Designing an antibody Fv against a MarR family protein

Target, a MarR family protein from Planctomycetia: MANTNRARKKPKTPGKLAAAAEPSVPKTSAMHKWTFLTNHSHVLILLHTNPELVLRQVAIQVGITERAVQRIVQDLEADSYIERERVGRRNHYRVNLDAPLRHPIEAHRKIGDLLTLIAADH

Starting Fv, numbered sequentially along each chain: VH: EVQLVESGGGLVQPGRSLRLSCTASGFTFSDHYMSWVRQAPGKGLEWVAEIRNKPSNYHTEYAESVKGRFTISRDDSKSIVYLQMNSLRTEDTALYYCTRDRILKLPGEQWEHYGMDVWGKGTTVTVSS VL: DIQMTQSPSSVSASVGDRVTITCRASQSVDDDLNWYQQKPGKAPKLLIYAASNLQSGVPSRFSGSGSGTDFTLTISSLQPEDFASYFCQQRFEAVITFGGGTKVEME

Here is the predicted structure of the unmutated complex.
Amino acid sequence: MANTNRARKKPKTPGKLAAAAEPSVPKTSAMHKWTFLTNHSHVLILLHTNPELVLRQVAIQVGITERAVQRIVQDLEADSYIERERVGRRNHYRVNLDAPLRHPIEAHRKIGDLLTLIAADH
Amino acid sequence: EVQLVESGGGLVQPGRSLRLSCTASGFTFSDHYMSWVRQAPGKGLEWVAEIRNKPSNYHTEYAESVKGRFTISRDDSKSIVYLQMNSLRTEDTALYYCTRDRILKLPGEQWEHYGMDVWGKGTTVTVSS
Amino acid sequence: DIQMTQSPSSVSASVGDRVTITCRASQSVDDDLNWYQQKPGKAPKLLIYAASNLQSGVPSRFSGSGSGTDFTLTISSLQPEDFASYFCQQRFEAVITFGGGTKVEME
Repeated sequence: MANTNRARKKPKTPGKLAAAAEPSVPKTSAMHKWTFLTNHSHVLILLHTNPELVLRQVAIQVGITERAVQRIVQDLEADSYIERERVGRRNHYRVNLDAPLRHPIEAHRKIGDLLTLIAADH
Repeated sequence: EVQLVESGGGLVQPGRSLRLSCTASGFTFSDHYMSWVRQAPGKGLEWVAEIRNKPSNYHTEYAESVKGRFTISRDDSKSIVYLQMNSLRTEDTALYYCTRDRILKLPGEQWEHYGMDVWGKGTTVTVSS
Repeated sequence: DIQMTQSPSSVSASVGDRVTITCRASQSVDDDLNWYQQKPGKAPKLLIYAASNLQSGVPSRFSGSGSGTDFTLTISSLQPEDFASYFCQQRFEAVITFGGGTKVEME
């Protein structure tokens, strides 16, 4: 068994620099920012509203990487929430609006109900 | 032989501007995403900005701490990445590294991310009264 | 932004020790987690990408594990050249963030 010695080291207190001008853009605390809908929901909304959107653009709009979008699309396809077909050089995505939401709290409603709610505002 | 060389660092007063350059060689520059990462003296690594490639329409992303003040750009014909730094503050004092963030697109809308596999030696920016 | 918390901030160890460094993300990053080594006065060097894949040229005593929010870098038998600082990095979001670093120093 390898034995490791661990030294406890207090975090250094950052030195405060002389006051600099505040940023021209307010700083947001990304650690505390959250959304009501998941990345899976955001991908569904985008592909429903723009069925031929390329996945690089989905990544930009959701704010995640292409690899992350790839995994989300794979999840959605595997559980039959979306279908993909080639139309020329682009994929065309179709959302299965009759599929139920996943969590037991929401499973009595369908994806189409969620997407209609969002699209009703434009 | 793969190389990134930063330049343009120096001593500047708060509120002033500075432009960093990073010259790339030994690889197909236009295929890669590029980033700037900085390190304040005695501190950790902080990602600053990323610029993607032409298929991604050269999309850029910024750390919140520099958004609105810094602009990343690239010239694929010269294999150069730039960082324009405006309204500099003392907290921008750091060693600035140029990095290659290696992302490979595979057939079928798949991607692999291999991390920042090439780093320059950095160029020092000191913002002081 | 996704915050990356490393622990410990430093560790004192001897050659031959097993060293374990942890990294926790404030939300899931799947396996889009990289590890870097930085020696004093040098640029960082990629060790591990996608949580567990060893970069070419990195010794097999380095290994990474984890997914989601909890990740570990392990050095199975510390060598003299391994005294350095280690950083995790998430690349799941478009906004990239690093952990605060862990300094591995000679006891």

All structures here are computer models of the antibody with its target, and all outcomes are predicted from them rather than measured.

Trial 1. VH Ile103 to Gln, in CDR-H3, scores below the starting design, which remains the baseline. The isoleucine has no lasting contact with the target, and the variant cannot be placed reliably, so contacts do not explain the loss. A hydrophobic side chain here may help support the loop.

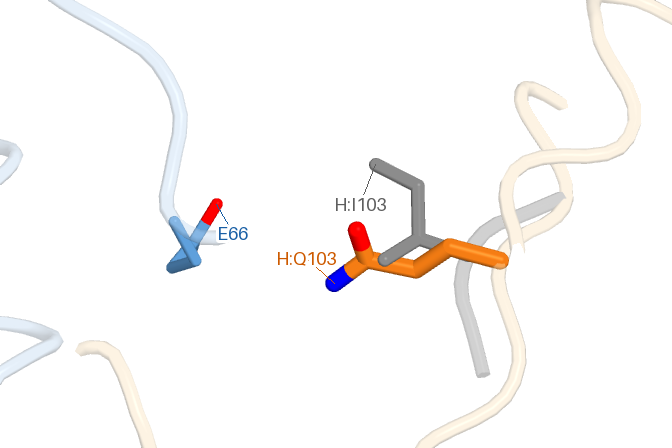
VH Ile103 to Gln near target Glu66, with the old side chain in gray, the new one in orange and the target in blue. Each close-up shows one of several predicted models, with close polar atoms joined by dashes; the text goes by what most predictions agree on, which may be fewer bonds.

Trial 2. With VH Trp111 to Ile and VH Glu112 to Asp in CDR-H3, plus VL Ala94 to Leu in CDR-L3, computed binding goes down sharply. In the baseline, VH Trp111 lies against target Leu55, Arg56, Glu66 and Arg67 and has a backbone hydrogen bond to Gln70. VH Glu112 grazes target Arg67, and VL Ala94 pairs backbones with target Gly63. The variant has no dependable pose. Isoleucine probably cannot cover the same surface as an indole ring, but the three effects are not separable.

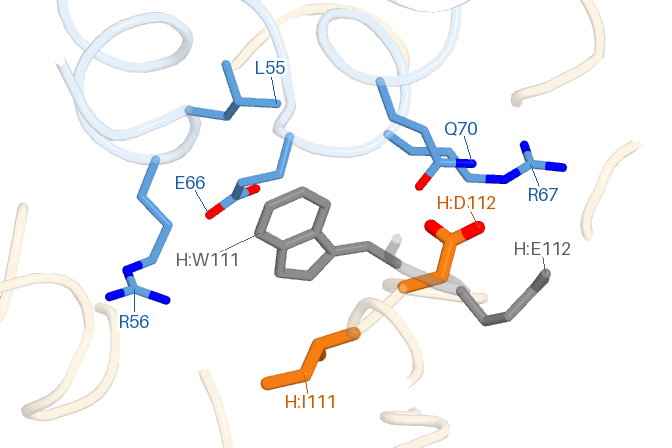
VH Trp111 to Ile and VH Glu112 to Asp, with target Leu55, Arg56, Glu66, Arg67 and Gln70.

Trial 3. Combining VH Ile103 to Thr, VH Trp111 to Ile and VL Phe92 to Tyr is predicted to be very harmful. VL Phe92, in CDR-L3, normally rests on target Ala68 and forms backbone hydrogen bonds with Thr65; the variant's contacts are too uncertain to read. Loss of the tryptophan is again a suspect, though again it is not tested alone.

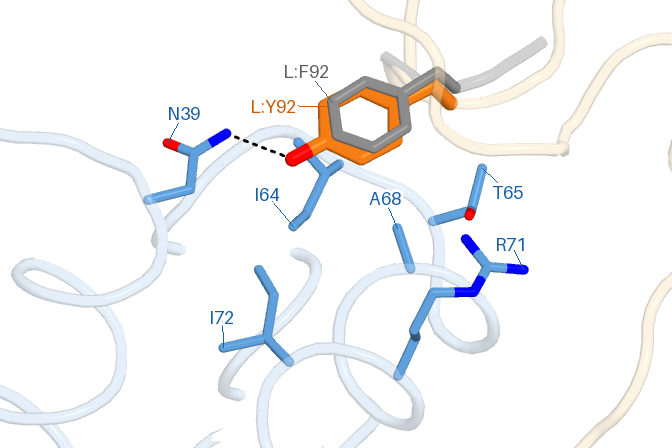
VL Phe92 to Tyr among target Asn39, Ile64, Thr65, Ala68, Arg71 and Ile72.

Trial 4. VH Glu112 to Asp, on its own, scores far below the baseline. The glutamate only brushes target Arg67, yet shortening it by one methylene leaves no convincing placement for the antibody. Since the charge is preserved, reach or loop geometry probably matters. This mutation could by itself account for trial 2.

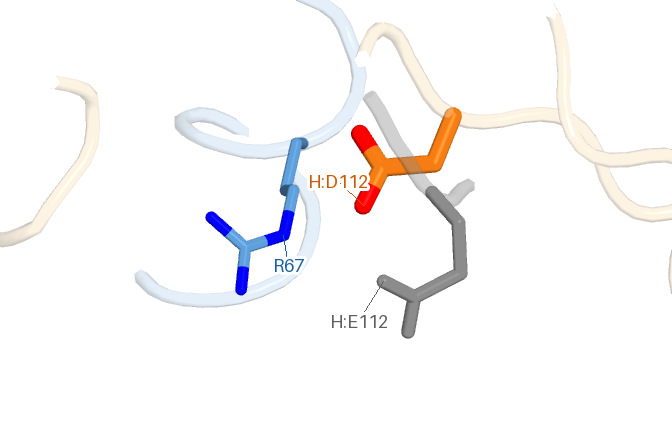
VH Glu112 to Asp beside target Arg67.

Trial 5. VH Gly108 to Ser and VH Glu109 to Gly, in CDR-H3, come with VL Ala94 to Leu, and the modelled interface improves. VL Leu94 keeps alanine's packing and backbone hydrogen bond with target Gly63 while also reaching Ile60, Ile64 and Thr65, a largely nonpolar patch that should suit leucine. VH Ser108 loses a faint contact with target Arg84, and VH Gly109 trades packing against target Leu55 for a light touch on Gln70. As the antibody repositions, VH Glu112 gains a salt bridge to target Arg67 and VL Phe92 meets target Ile64. No single mutation can be credited, and all three enter the baseline.

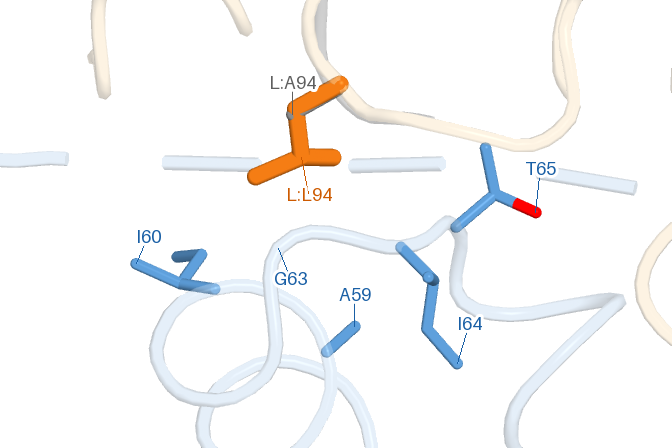
VL Ala94 to Leu with target Ala59, Ile60, Gly63, Ile64 and Thr65.

Trial 6. Together, VH Gln110 to Thr, VH Tyr114 to Leu and VL Phe92 to Tyr are predicted to be deleterious. In CDR-H3, position 110 loses a marginal contact with target Gln70, while position 114 has no steady partner before or after. VL Tyr92 reproduces the phenylalanine's contacts. The pose moves, however, and VH Trp111 loses its backbone hydrogen bond to target Gln70, which may explain the decline.

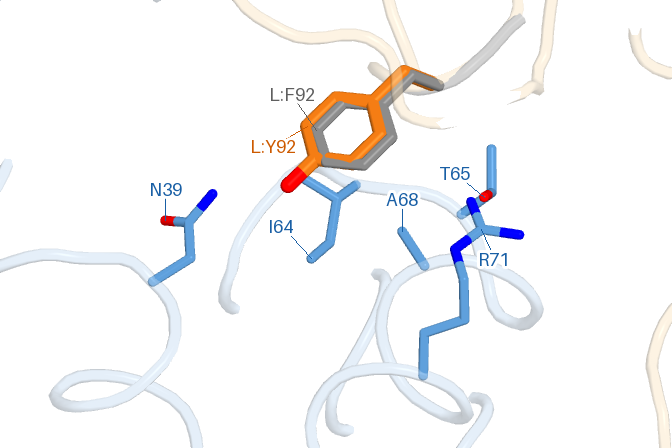
VL Phe92 to Tyr with target Asn39, Ile64, Thr65, Ala68 and Arg71.

Trial 7. After VL Glu93 to Ser, in CDR-L3, computed binding goes up substantially. Both residues merely skim target Gly63, Ile64 and Thr65, so their own contacts do not explain the gain. Removing a long, charged side chain beside this uncharged stretch may let the loops settle better. In the adjusted pose, VH Gln110 hydrogen-bonds to target Gln74. The serine joins the baseline.

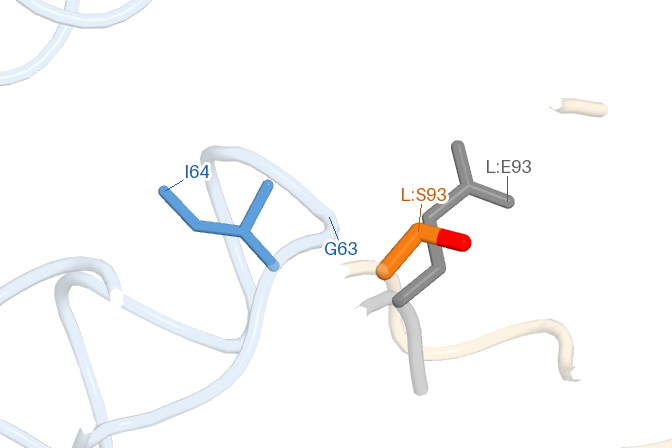
VL Glu93 to Ser next to target Gly63 and Ile64.

Trial 8. VL Asp32 to Trp, in CDR-L1, makes the modelled interface deteriorate severely. The aspartate forms a salt bridge with target Arg67, which tryptophan cannot do. Lost charge pairing and added bulk are both plausible causes, although the variant yields no trustworthy structure to inspect.

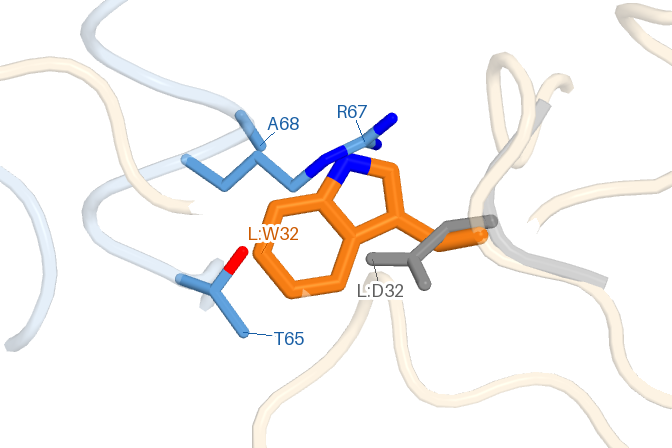
VL Asp32 to Trp with target Thr65, Arg67 and Ala68.

Trial 9. VL Phe92 to Tyr, now alone, is predicted to be neutral, and the baseline keeps phenylalanine. Despite a shift in pose, either ring sits against target Ile64 and Ala68, and the backbone hydrogen bonds to Thr65 persist. The hydroxyl seems to add little, which suggests that the other mutations drive the losses in trials 3 and 6.

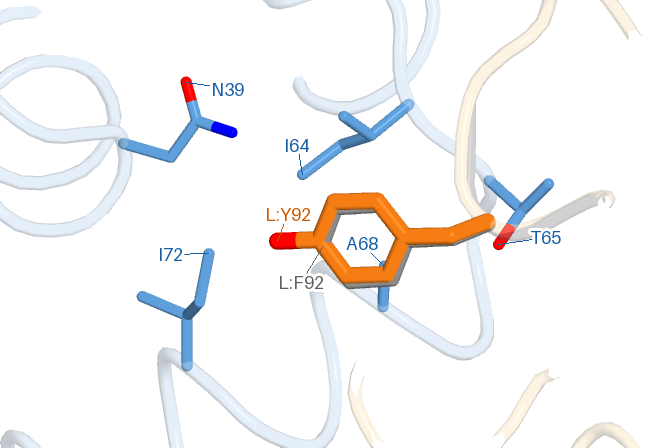
VL Phe92 to Tyr alongside target Asn39, Ile64, Thr65, Ala68 and Ile72.

Trial 10. A variant carrying VL Asp30 to Tyr, VL Phe92 to Asp and VL Ser93 to Arg scores far below the baseline. Beforehand, VL Asp30 in CDR-L1 leans on target Arg71, VL Phe92 covers target Ile64 and Ala68, and VL Ser93 makes only glancing contact. No reliable pose emerges afterward. Removing an acid near arginine, putting charge on a nonpolar patch and restoring a long, charged residue at VL 93 could each contribute.

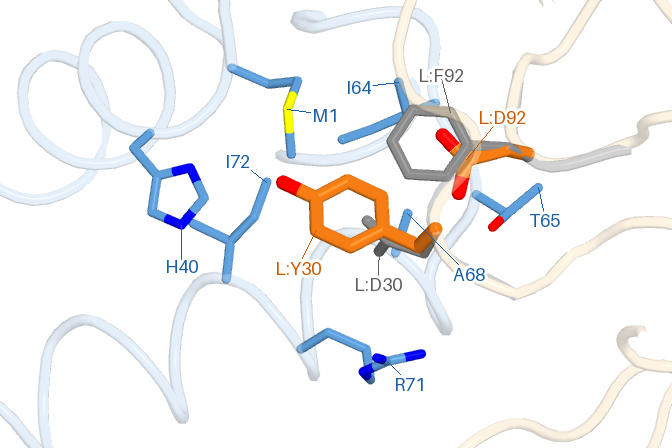
VL Phe92 to Asp and VL Asp30 to Tyr, with target residues including Ile64, Thr65, Ala68 and Arg71.

Trial 11. For VH Gln110 to Ser, VH Trp111 to Pro and VH Glu112 to Asp, computed binding goes down steeply. The original residues supply, respectively, a hydrogen bond to target Gln74, packing across target Glu66, Arg67 and Gln70, and a salt bridge to target Arg67. The new contacts are unresolved. Every replacement is smaller, and proline also restricts the backbone, so the loop may no longer fit the target helix.

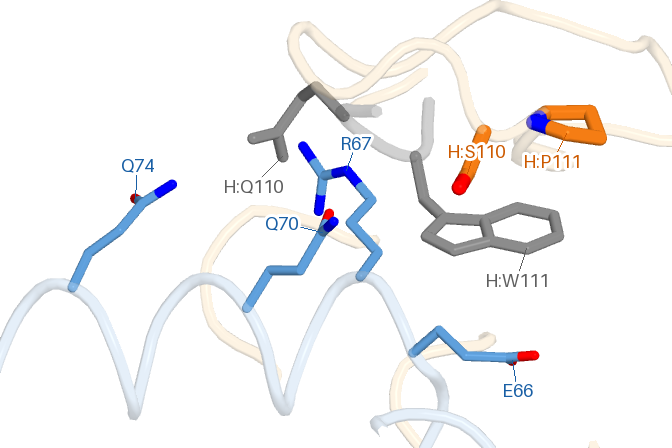
VH Trp111 to Pro and VH Gln110 to Ser, with target Glu66, Arg67, Gln70 and Gln74.

Trial 12. VL Ser28 to Gly, in CDR-L1, is predicted to be harmless but brings no gain, so it is not kept. The pose shifts, yet neither residue holds a contact with the target, consistent with a position outside the interface.

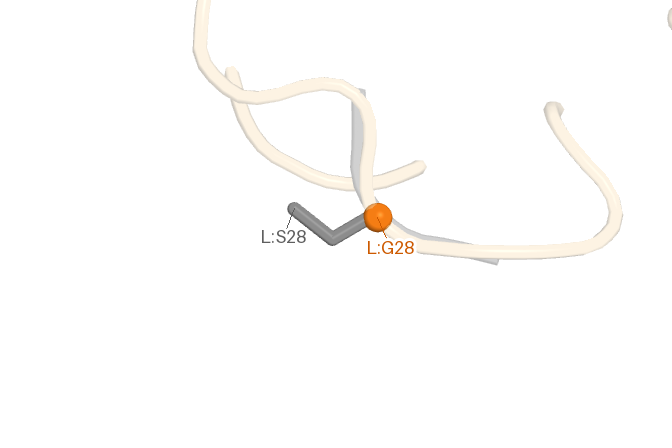
VL Ser28 to Gly, with no target residue near enough to draw.

Trial 13. With VH Glu112 to Asp, VL Ser93 to Met and VL Leu94 to Ile, the modelled interface deteriorates greatly. At stake are the glutamate's salt bridge to target Arg67 and the leucine's fit against target Ile60, Gly63 and Ile64. The variant cannot be positioned with confidence. Trial 4 makes the aspartate a likely cause, so the two VL mutations cannot be judged individually.

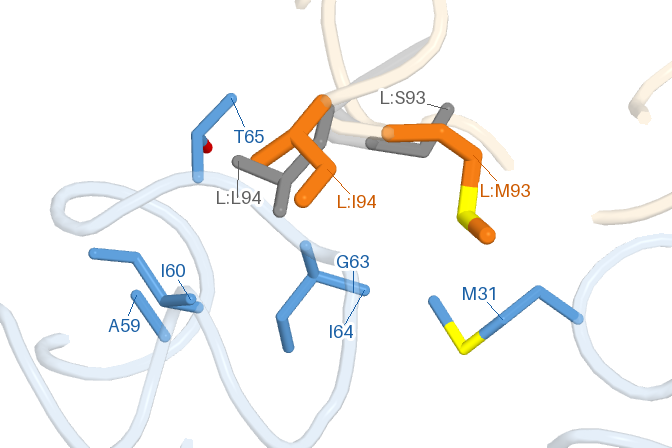
VL Leu94 to Ile and VL Ser93 to Met, with target residues including Ile60, Gly63, Ile64 and Thr65.

Trial 14. The combination of VH Ser56 to Asp, VH Trp111 to His and VL Ser28 to Trp is predicted to be strongly deleterious. VH Ser56, in CDR-H2, just reaches target Arg56, and VL Ser28 has no stable partner, whereas VH Trp111 spans target Glu66, Arg67 and Gln70. Histidine's smaller, more polar ring is a reasonable suspect, but the mutations come together and the resulting pose is uncertain.

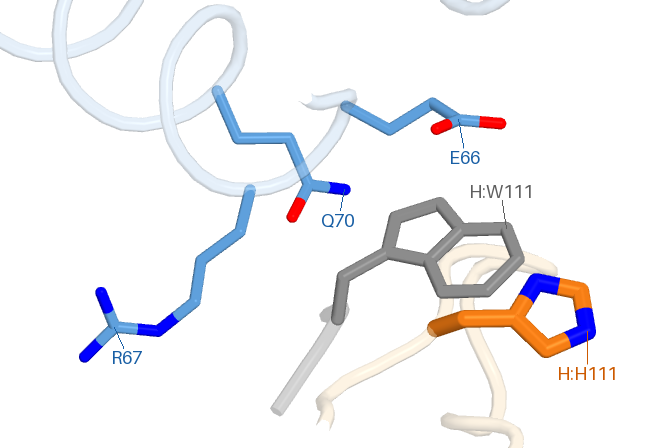
VH Trp111 to His with target Glu66, Arg67 and Gln70.

The best design is the baseline set in trial 7, carrying VH Gly108 to Ser, VH Glu109 to Gly, VL Glu93 to Ser and VL Ala94 to Leu. It scores far above the start, and its interface is predicted with moderate confidence.

Final Fv: VH: EVQLVESGGGLVQPGRSLRLSCTASGFTFSDHYMSWVRQAPGKGLEWVAEIRNKPSNYHTEYAESVKGRFTISRDDSKSIVYLQMNSLRTEDTALYYCTRDRILKLPSGQWEHYGMDVWGKGTTVTVSS VL: DIQMTQSPSSVSASVGDRVTITCRASQSVDDDLNWYQQKPGKAPKLLIYAASNLQSGVPSRFSGSGSGTDFTLTISSLQPEDFASYFCQQRFSLVITFGGGTKVEME

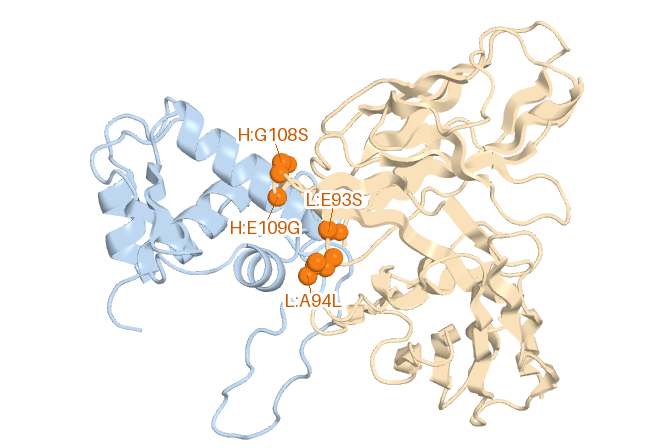
The whole final complex, with the target in pale blue, the antibody in pale orange and side chains that differ from the start as orange spheres.

The predictions favor a binder that complements the charges on the target helix around Arg67. Acids at VL 31, VL 32 and VH 112 pair with that arginine, VL Asp31 also pairs with target Arg71, and VH Arg52 meets target Glu66. A broad aromatic residue appears to suit VH 111, although tryptophan is only ever replaced alongside other mutations. Around it, VH His113 lies against target Thr65 and Arg67, while VH Gly109 and VH Gln110 hydrogen-bond to target Gln70 and Gln74, respectively.

Against target Ile60, Gly63, Ile64, Thr65 and Ala68, the predictions favor backbone hydrogen bonds and nonpolar packing from CDR-L3: Phe or Tyr at VL 92 and leucine at VL 94, with a small, uncharged serine between them. They argue against shortening VH Glu112 to Asp, replacing VL Asp32 with a bulky aromatic, putting polar glutamine at VH 103 or keeping glutamate at VL 93.